Mutating an antibody Fv against a Rhodobacterales HTH protein

A phenylalanine on one of the target's helices marks this site, with methionine, isoleucine and leucine side chains nearby and a glutamate and a lysine just before it in the chain. The target is an HTH cro/C1-type domain-containing protein from Rhodobacterales, and the binder is an antibody Fv. Every structure and outcome here is a model's prediction, not an experimental finding.

Target sequence: MKNAETSTNDKYPYAEIGRRLRVLRETTGMNKADYAAICGYNYTRYINWESGHRRMMPDDAIILCEKFGVTLDFIYRGIEAQLPHSLLIAMSSKPRDKATKMSNETPE

Starting design: VH: EVQLVESGGGLVQPGGSLKLSCAASGFTLSDYSIHWVRQASGKGLEWVGRINPKRKNFATAYAASMRGRLTISRDDSKNTAFLQMNSLKSDDTAMYYCVIRGFPFFTQWGQGTLVTVSS VL: DIVMTQSPLSLSVTPGEPASISCRSSQSFSKPGKIGALEWYLQKPGQSPQPLIYLVLARFSGVPDRFSGSGSGTDFTLKIIRVEAEDAGTYYCMQTATKPYTFGQGTRLEIK

Computed backbone of the complex, before any changes:
Amino acid sequence: MKNAETSTNDKYPYAEIGRRLRVLRETTGMNKADYAAICGYNYTRYINWESGHRRMMPDDAIILCEKFGVTLDFIYRGIEAQLPHSLLIAMSSKPRDKATKMSNETPE
Amino acid sequence: EVQLVESGGGLVQPGGSLKLSCAASGFTLSDYSIHWVRQASGKGLEWVGRINPKRKNFATAYAASMRGRLTISRDDSKNTAFLQMNSLKSDDTAMYYCVIRGFPFFTQWGQGTLVTVSS
Amino acid sequence: DIVMTQSPLSLSVTPGEPASISCRSSQSFSKPGKIGALEWYLQKPGQSPQPLIYLVLARFSGVPDRFSGSGSGTDFTLKIIRVEAEDAGTYYCMQTATKPYTFGQGTRLEIK
């Protein structure tokens, strides 16, 4: 039997939803502030969703479905079966992290 | 290695019909919406229409000026899309581009095929 | 239809200097589902258009970081920090908030 009391999710009860939100955002290459603005989200609400502190409400999740072709089942349940293959590939890649570092720092 | 190649352009008389094809290689069309954009010589770009992928029920949309004269279709098993144009007018003379769009990271334009409508 | 108006229609820039191109829409993209439905494309001479920016500010894969987009509401801007010779061509903005999708009239960038 799973021990629910050993969960570290009392502060972050929606961490798996938050992780999928983070992967989606990172796929776009945007930081949290720009991403929230482009989606029409309040910044503080968005960072609480991405961290897993709060659960994204369905009306807000539908915006992501409309913009990015994800599904409510993906966001809430992690089900990938209905996602476009091209999106699954993009979400498994490492977007832009190296380009961001190269643009603002000298290499070692 | 990713390519879109349009074909089927050419010279046609006013009132005539023409069917353009857009063939993809190096990737699979079935995930993407397929758009047509045209550009008259020395002019800007004009969106013509779109067909959605199967998961969005192949829904179509057309620019108002083109409605009733165009049909966009796709055959995902052949990795190909089509633009059927009817009742062509001289101001339909343009380079026609096939444009594949998928969220969020993929937009691919073909090289274009020239349609000339002239008597 | 949403009219997209670009300015300037033409500009000439010395290599290494910045460039800025404005795009204004006749209607705001303020509804949550339509916010950020703006893209930028470059058409180099003799070529088909190539993607630069999506969602106002995100670069397509392979686009150099000297290109950046910004804006909200009706006003959007494409900036090039240090223009290079390969940047010559015509720049188009496109809105995808409302069908039919519409392009700006284009901005020709020449390198001096």

Numbering runs sequentially along each chain and follows no antibody scheme. Heavy-chain and light-chain residues are the binder's. Each variant is made from the parent, the best design so far, which at first is the starting design.

1. Q: Light-chain Lys34 grazes target Lys67, and light-chain Leu57 in CDR-L2 rests on target Met30, Asp34 and Ile38. Tighter or looser binding after K34I and L57A? A: Much looser, the prediction says. The model finds no reliable placement for this variant. Alanine probably leaves the hydrophobic patch poorly covered, though the loss of the lysine may also matter.

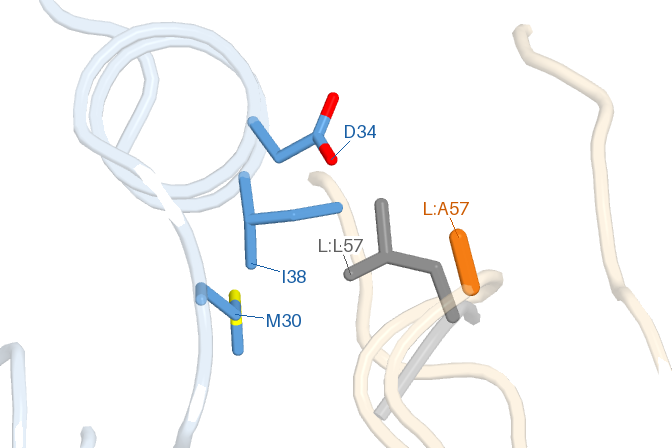
Light-chain L57A beside target Met30, Asp34 and Ile38, with the old side chain gray, the new one orange and the target's residues blue. In every panel, a dashed line is a polar contact in that particular model; the text goes by what most predictions agree on, which may be fewer bonds.

2. Q: Light-chain Tyr54, a framework residue, brushes target Thr27 and Thr28, while light-chain Leu55 sits against target Met30, Ile38 and Phe68. Claim: the Y54M and L55R variant binds better than the parent. Agree or disagree? A: Disagree; it is predicted to bind far worse. No dependable complex emerges. A likely cause is arginine's charge, which is costly to bury among nonpolar side chains.

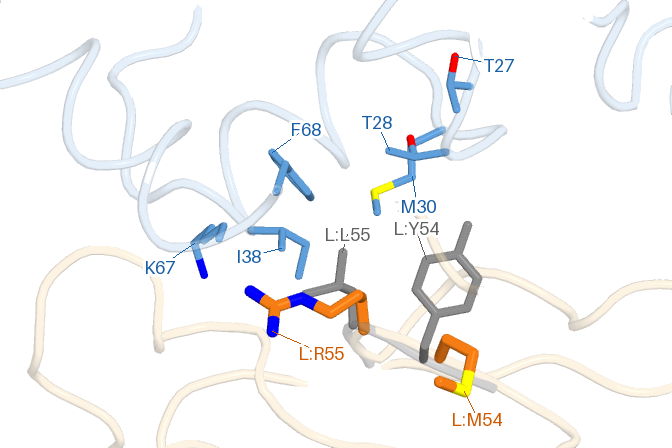
Light-chain L55R and Y54M with target Thr27, Thr28, Met30, Ile38 and Phe68.

3. Q: Heavy-chain Arg55 in CDR-H2 leans on target Pro84, and light-chain Pro32 in CDR-L1 on target Ile63. How would you rate R55N with P32I? A: Very harmful to predicted binding. The variant's position becomes uncertain. Asparagine has less reach than arginine, and removing proline may loosen the loop; either could be responsible.

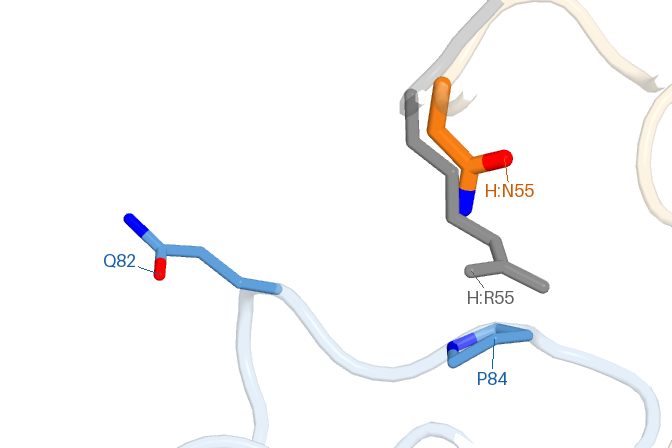
Heavy-chain R55N near target Gln82 and Pro84.

4. Q: Heavy-chain Asp31 in CDR-H1 lies against target Pro84 and His85 and hydrogen-bonds to the backbone of His85 and Ser86. Light-chain Tyr54 skims target Thr27 and Thr28. Is binding preserved with D31E and Y54V? A: No, it is predicted to fall sharply. The Fv no longer docks convincingly. Aspartate suits the exposed backbone amides at the start of a helix, and the longer glutamate may overshoot them, although Y54V could share the blame.

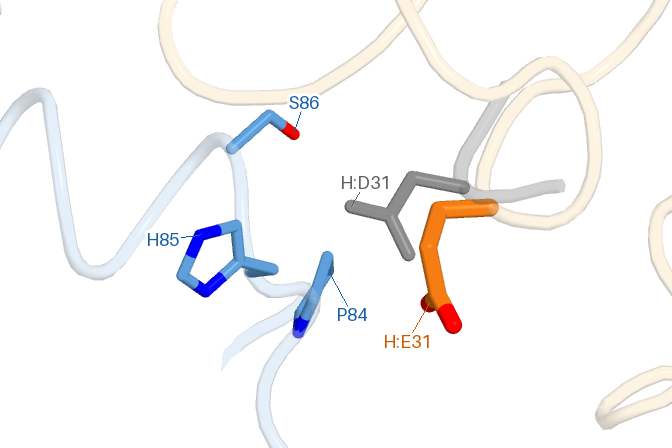
Heavy-chain D31E with target Pro84, His85 and Ser86.

5. Q: Heavy-chain Phe103 in CDR-H3 nestles against target Phe68 and Leu87; light-chain Ser61 makes no lasting contact. After F103W and S61Y, how well does this binder bind? A: Far less well than before, by prediction. There is no trustworthy structure to inspect, but tryptophan's double ring may be too large for the space phenylalanine fills.

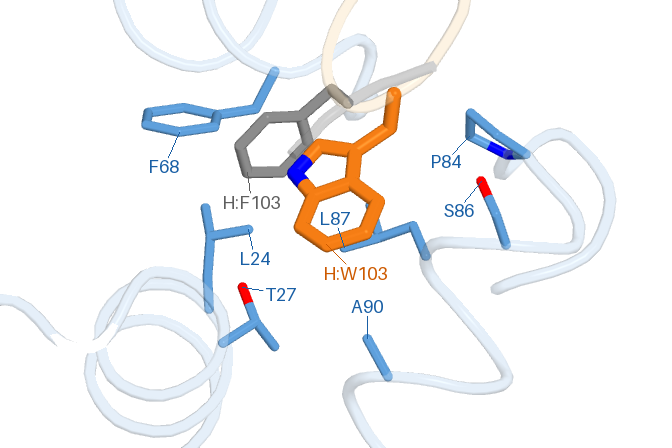
Heavy-chain F103W among target Leu24, Thr27, Phe68, Leu87 and Ala90.

6. Q: In CDR-L1, light-chain Gly33 just reaches target Glu66 and Lys67, and light-chain Gly36 just reaches target Ile38 and Lys67. Tighter or looser after G33W and G36H? A: Expected to be far looser. The model cannot settle on a binding mode. Two rings in place of glycines may crowd the target or distort the loop.

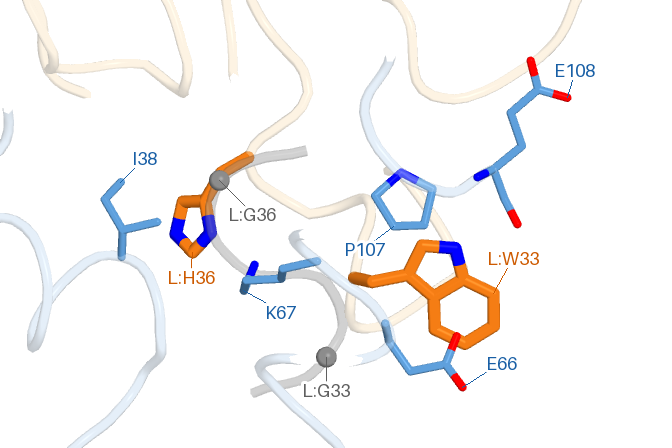
Light-chain G33W and G36H near target Ile38, Glu66 and Lys67.

7. Q: Light-chain Tyr54 lightly touches target Thr27 and Thr28, and light-chain Arg59 has no regular partner on the target. Claim: Y54F with R59G improves on the parent. Agree or disagree? A: Disagree; computed binding is much worse. The placement is unreliable, and such faint starting contacts do not explain why.

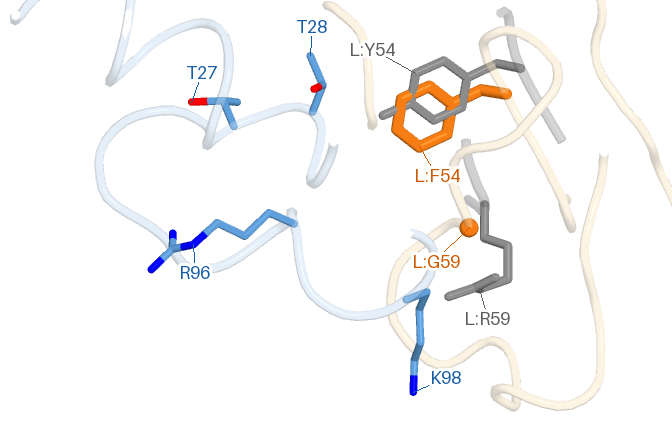
Light-chain Y54F and R59G with target Thr27, Thr28, Arg96 and Lys98.

8. Q: Heavy-chain Ile34 makes no consistent contact, and light-chain Gly33 grazes target Glu66 and Lys67. How would you rate I34V with G33S? A: Beneficial, according to the model. The serine rests against target Glu66 and hydrogen-bonds to it, adding a backbone hydrogen bond with Lys67, while the valine stays off the target. A small hydrogen-bond donor plausibly suits this charged edge. Both mutations carry forward into the new parent.

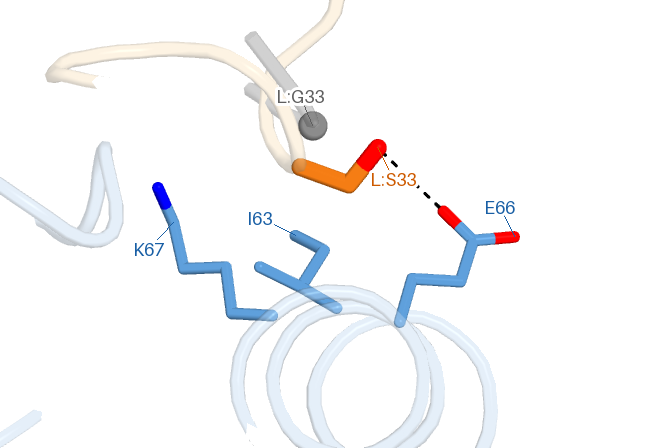
Light-chain G33S beside target Ile63, Glu66 and Lys67.

9. Q: Heavy-chain Tyr32 leans on target Ser86. Light-chain Ile35 touches target Ile38 and makes a backbone hydrogen bond with Lys67. Is binding preserved with Y32A and I35T? A: Yes, essentially preserved in the prediction, so the parent stays. Threonine keeps both interactions. The Fv shifts, and heavy-chain Ala32 and Arg55 lose touch with the target, but light-chain Tyr54 and Ala58 engage target Thr27 and Thr28 respectively, perhaps compensating.

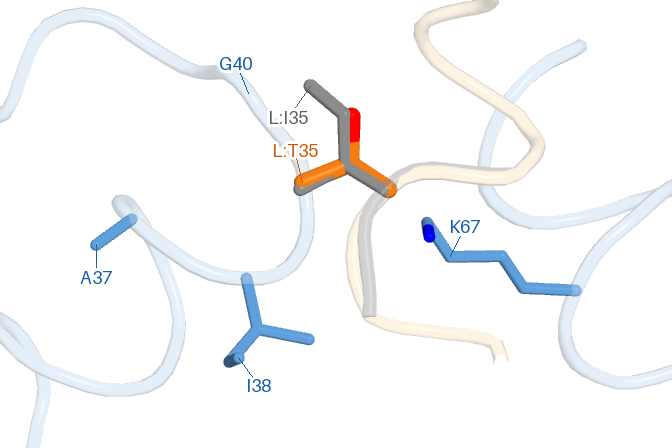
Light-chain I35T with target Ala37, Ile38, Gly40 and Lys67.

10. Q: Heavy-chain Phe105 in CDR-H3 covers target Thr27, Thr28 and Ala90, and heavy-chain Tyr32 meets target Ser86. After Y32Q and F105V, how well does the variant bind? A: About as well as before, the model suggests, and the parent is kept. Neither new side chain holds a contact. Heavy-chain Phe103 picks up target Ser86 and light-chain Tyr54 picks up target Thr28, which may be why both rings are dispensable.

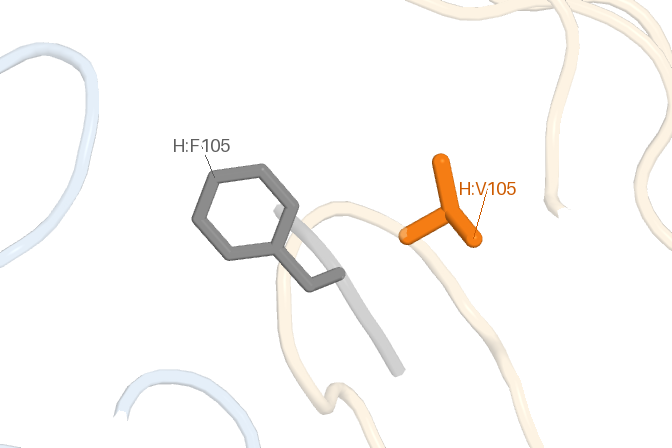
Close-up of heavy-chain F105V.

11. Q: Heavy-chain Gly102 brushes target Ser86, and light-chain Val56 sits on target Ile38. Tighter or looser after G102A and V56I? A: Predicted to be much looser. Both positions keep their contacts, but the Fv moves: heavy-chain Tyr32 leaves target Ser86, and light-chain Tyr54 hydrogen-bonds to the backbone of target Thr27. These changes hardly explain so large a drop; CDR-H3 may need glycine's backbone freedom.

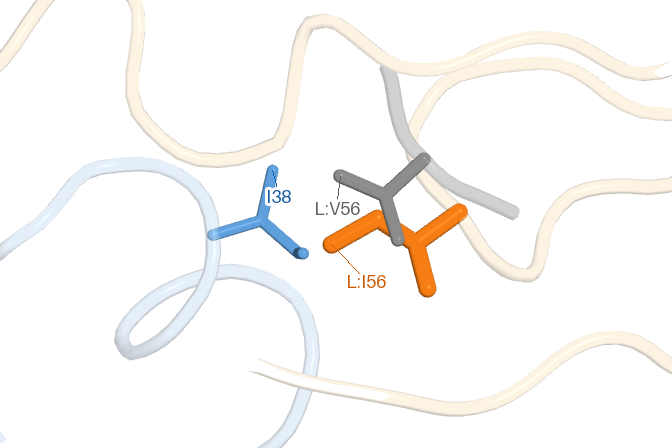
Light-chain V56I beside target Ile38.

12. Q: Heavy-chain Phe105 lies on target Thr27, Thr28 and Ala90, while light-chain Ser33 bonds with target Glu66 and Lys67. Claim: F105R with S33N makes a better binder. Agree or disagree? A: Disagree; modelled binding is worse. In a shifted complex, arginine finds no stable partner. Asparagine still hydrogen-bonds to target Glu66 but loses the packing there and the bond with Lys67, so it probably fits less snugly than serine.

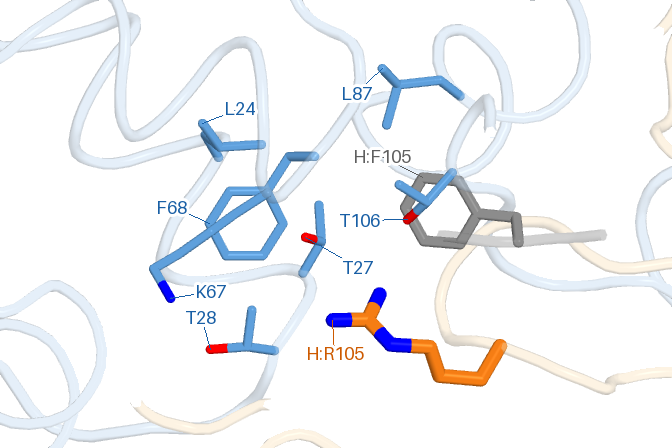
Heavy-chain F105R with target Leu24, Thr27, Thr28, Phe68 and Leu87.

13. Q: Heavy-chain Tyr32 touches target Ser86, and heavy-chain Phe106 has no persistent contact. How would you rate Y32F with F106L? A: Most likely neutral for predicted binding, leaving the parent in place. The Fv repositions, and both new side chains meet Met102 in the target's tail. Heavy-chain Phe103 gains target Gly69 and Pro84, and heavy-chain Pro104 gains target Leu87. Extra contacts, then, need not mean a better design.

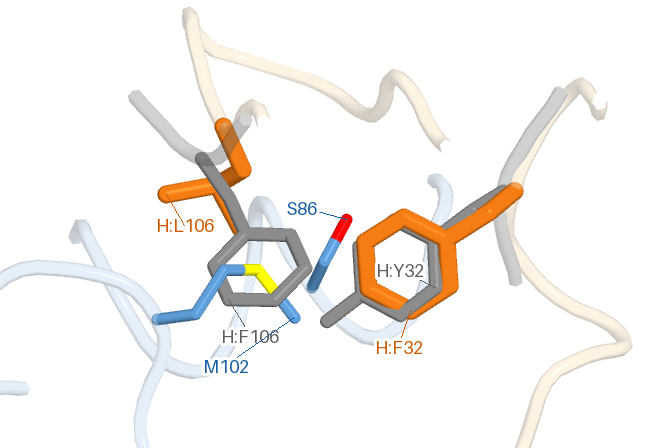
Heavy-chain Y32F and F106L with target Ser86 and Met102.

14. Q: Heavy-chain Tyr32 rests on target Ser86, and heavy-chain Pro104 on target Phe68. Is binding preserved with Y32W and P104N? A: No, it is predicted to be reduced. Tryptophan meets target Met102, Glu105, Thr106 and Pro107, and asparagine hydrogen-bonds to the backbone of target Lys67. As the Fv shifts, heavy-chain Arg101 gains a backbone bond with target Glu108 and heavy-chain Arg55 leaves target Pro84. Contacts with a probably flexible tail may not repay the loss of proline's rigidity and nonpolar surface.

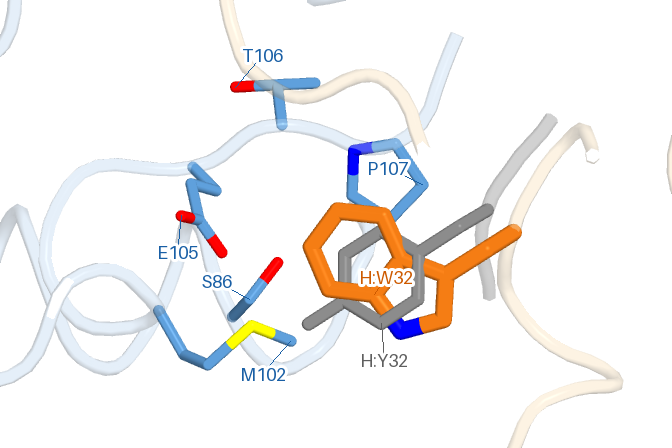
Heavy-chain Y32W with target Ser86, Met102, Glu105, Thr106 and Pro107.

15. Q: Heavy-chain Tyr32 contacts target Ser86, and light-chain Ala58 skims target Thr28 and Met30. After Y32N and A58L, how well does the variant bind? A: Much less well, by computation. Asparagine holds no contact. Leucine reaches target Met30, but the Fv shifts, pulling light-chain Leu55 off target Met30 and Phe68 and light-chain Val56 off target Ile38. The larger side chain seems to wedge CDR-L2 away from its patch.

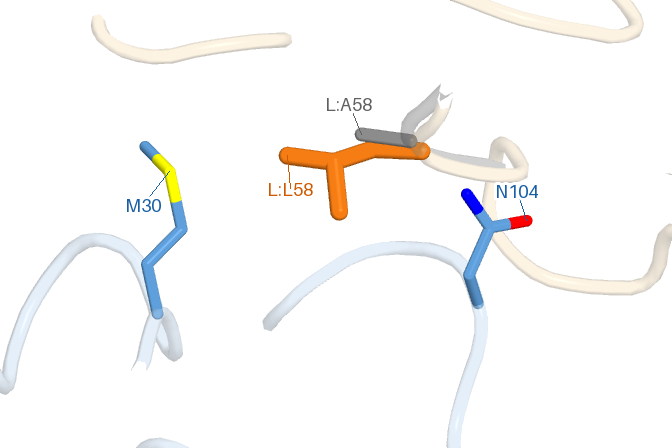
Light-chain A58L near target Met30 and Asn104.

16. Q: Heavy-chain Tyr32 meets target Ser86, and light-chain Leu57 spans target Met30, Asp34 and Ile38. Tighter or looser after Y32F and L57P? A: Looser, in the model. Phenylalanine keeps target Ser86, but proline retains only Asp34. Heavy-chain Asp31, Phe103 and Pro104 gain contacts that apparently fail to offset this. Since Y32F also appears in a neutral variant, uncovering target Met30 and Ile38 is the likelier cause.

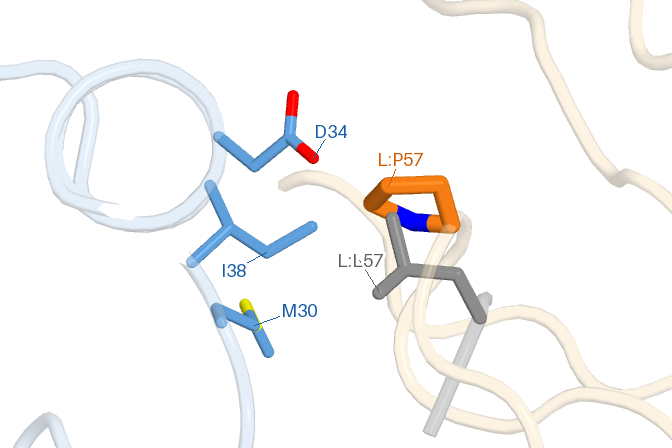
Light-chain L57P with target Met30, Asp34 and Ile38.

17. Q: Heavy-chain Leu29 in CDR-H1 makes no lasting contact, and heavy-chain Phe105 covers target Thr27, Thr28 and Ala90. Claim: L29F with F105P beats the parent. Agree or disagree? A: Agree, it is predicted to bind better. The new phenylalanine stays off the target, and proline only grazes target Thr27. Yet the Fv resettles, bringing heavy-chain Phe103 against target Thr28 and heavy-chain Asp31 and Pro104 against target Ser86. Consecutive prolines may hold CDR-H3 in a useful shape, though L29F could help from within. This variant becomes the parent.

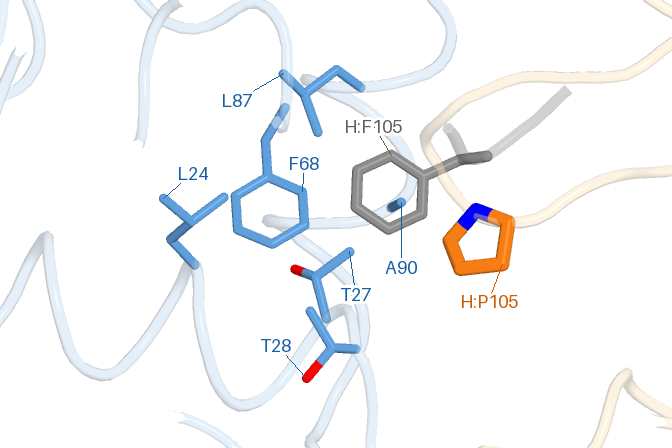
Heavy-chain F105P among target Leu24, Thr27, Thr28, Phe68, Leu87 and Ala90.

18. Q: Light-chain Ser33 bonds with target Glu66 and Lys67, and light-chain Leu57 rests on target Met30, Asp34 and Ile38. How would you rate S33G with L57I? A: Harmful, the model predicts. The Fv shifts and isoleucine keeps leucine's partners, while glycine loses the hydrogen bonds. This supports a role for the serine, although isoleucine's different branching may also carry a cost.

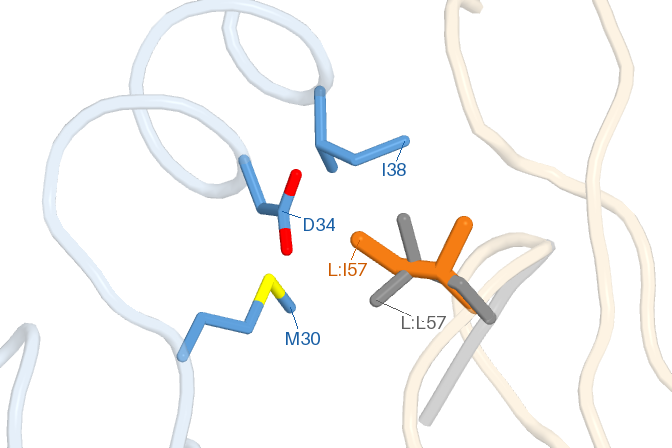
Light-chain L57I beside target Met30, Asp34 and Ile38.

The best design overall is variant 17, which carries heavy-chain L29F, I34V and F105P and light-chain G33S. It is predicted to bind far better than the starting design, and its interface is modelled with confidence.

Final design: VH: EVQLVESGGGLVQPGGSLKLSCAASGFTFSDYSVHWVRQASGKGLEWVGRINPKRKNFATAYAASMRGRLTISRDDSKNTAFLQMNSLKSDDTAMYYCVIRGFPPFTQWGQGTLVTVSS VL: DIVMTQSPLSLSVTPGEPASISCRSSQSFSKPSKIGALEWYLQKPGQSPQPLIYLVLARFSGVPDRFSGSGSGTDFTLKIIRVEAEDAGTYYCMQTATKPYTFGQGTRLEIK

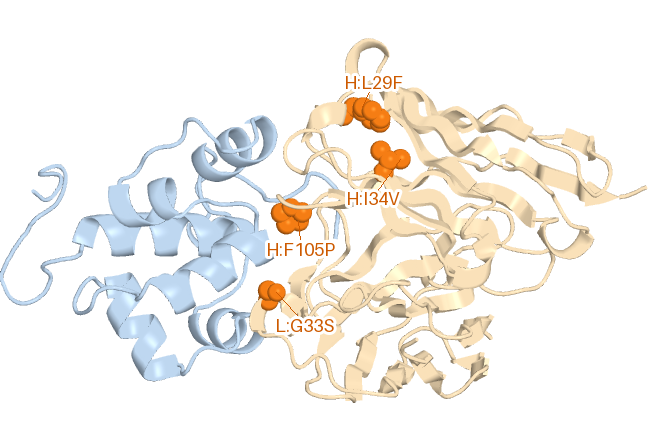
The whole final complex, with the target pale blue, the binder pale orange and the side chains that differ from the start as orange spheres.

What does this target want? The predictions favor nonpolar side chains of the right size across its hydrophobic surface. Heavy-chain Phe103 fits among target Leu24, Thr27, Thr28, Phe68 and Leu87, with heavy-chain Pro104 against target Ser86, Leu87 and Ala90 and a second proline following it. Light-chain Leu55, Val56 and Leu57 supply aliphatic cover for the patch around target Met30 and Ile38, next to a small light-chain Ala58.

At the edges, the predictions favor short polar residues: heavy-chain Asp31 at the backbone of target His85 and Ser86, and light-chain Ser33 at target Glu66 and Lys67. Heavy-chain position 32 tolerates several side chains, and light-chain position 35 accepts threonine.

Because the mutations come in pairs, the warnings are inferences. The predictions argue against charge or lost coverage at the CDR-L2 patch, bulky replacements for loop glycines, and enlarging heavy-chain Phe103 or light-chain Ala58. Every variant that replaces light-chain Tyr54 fares badly, and reaching for the target's tail brings no predicted gain.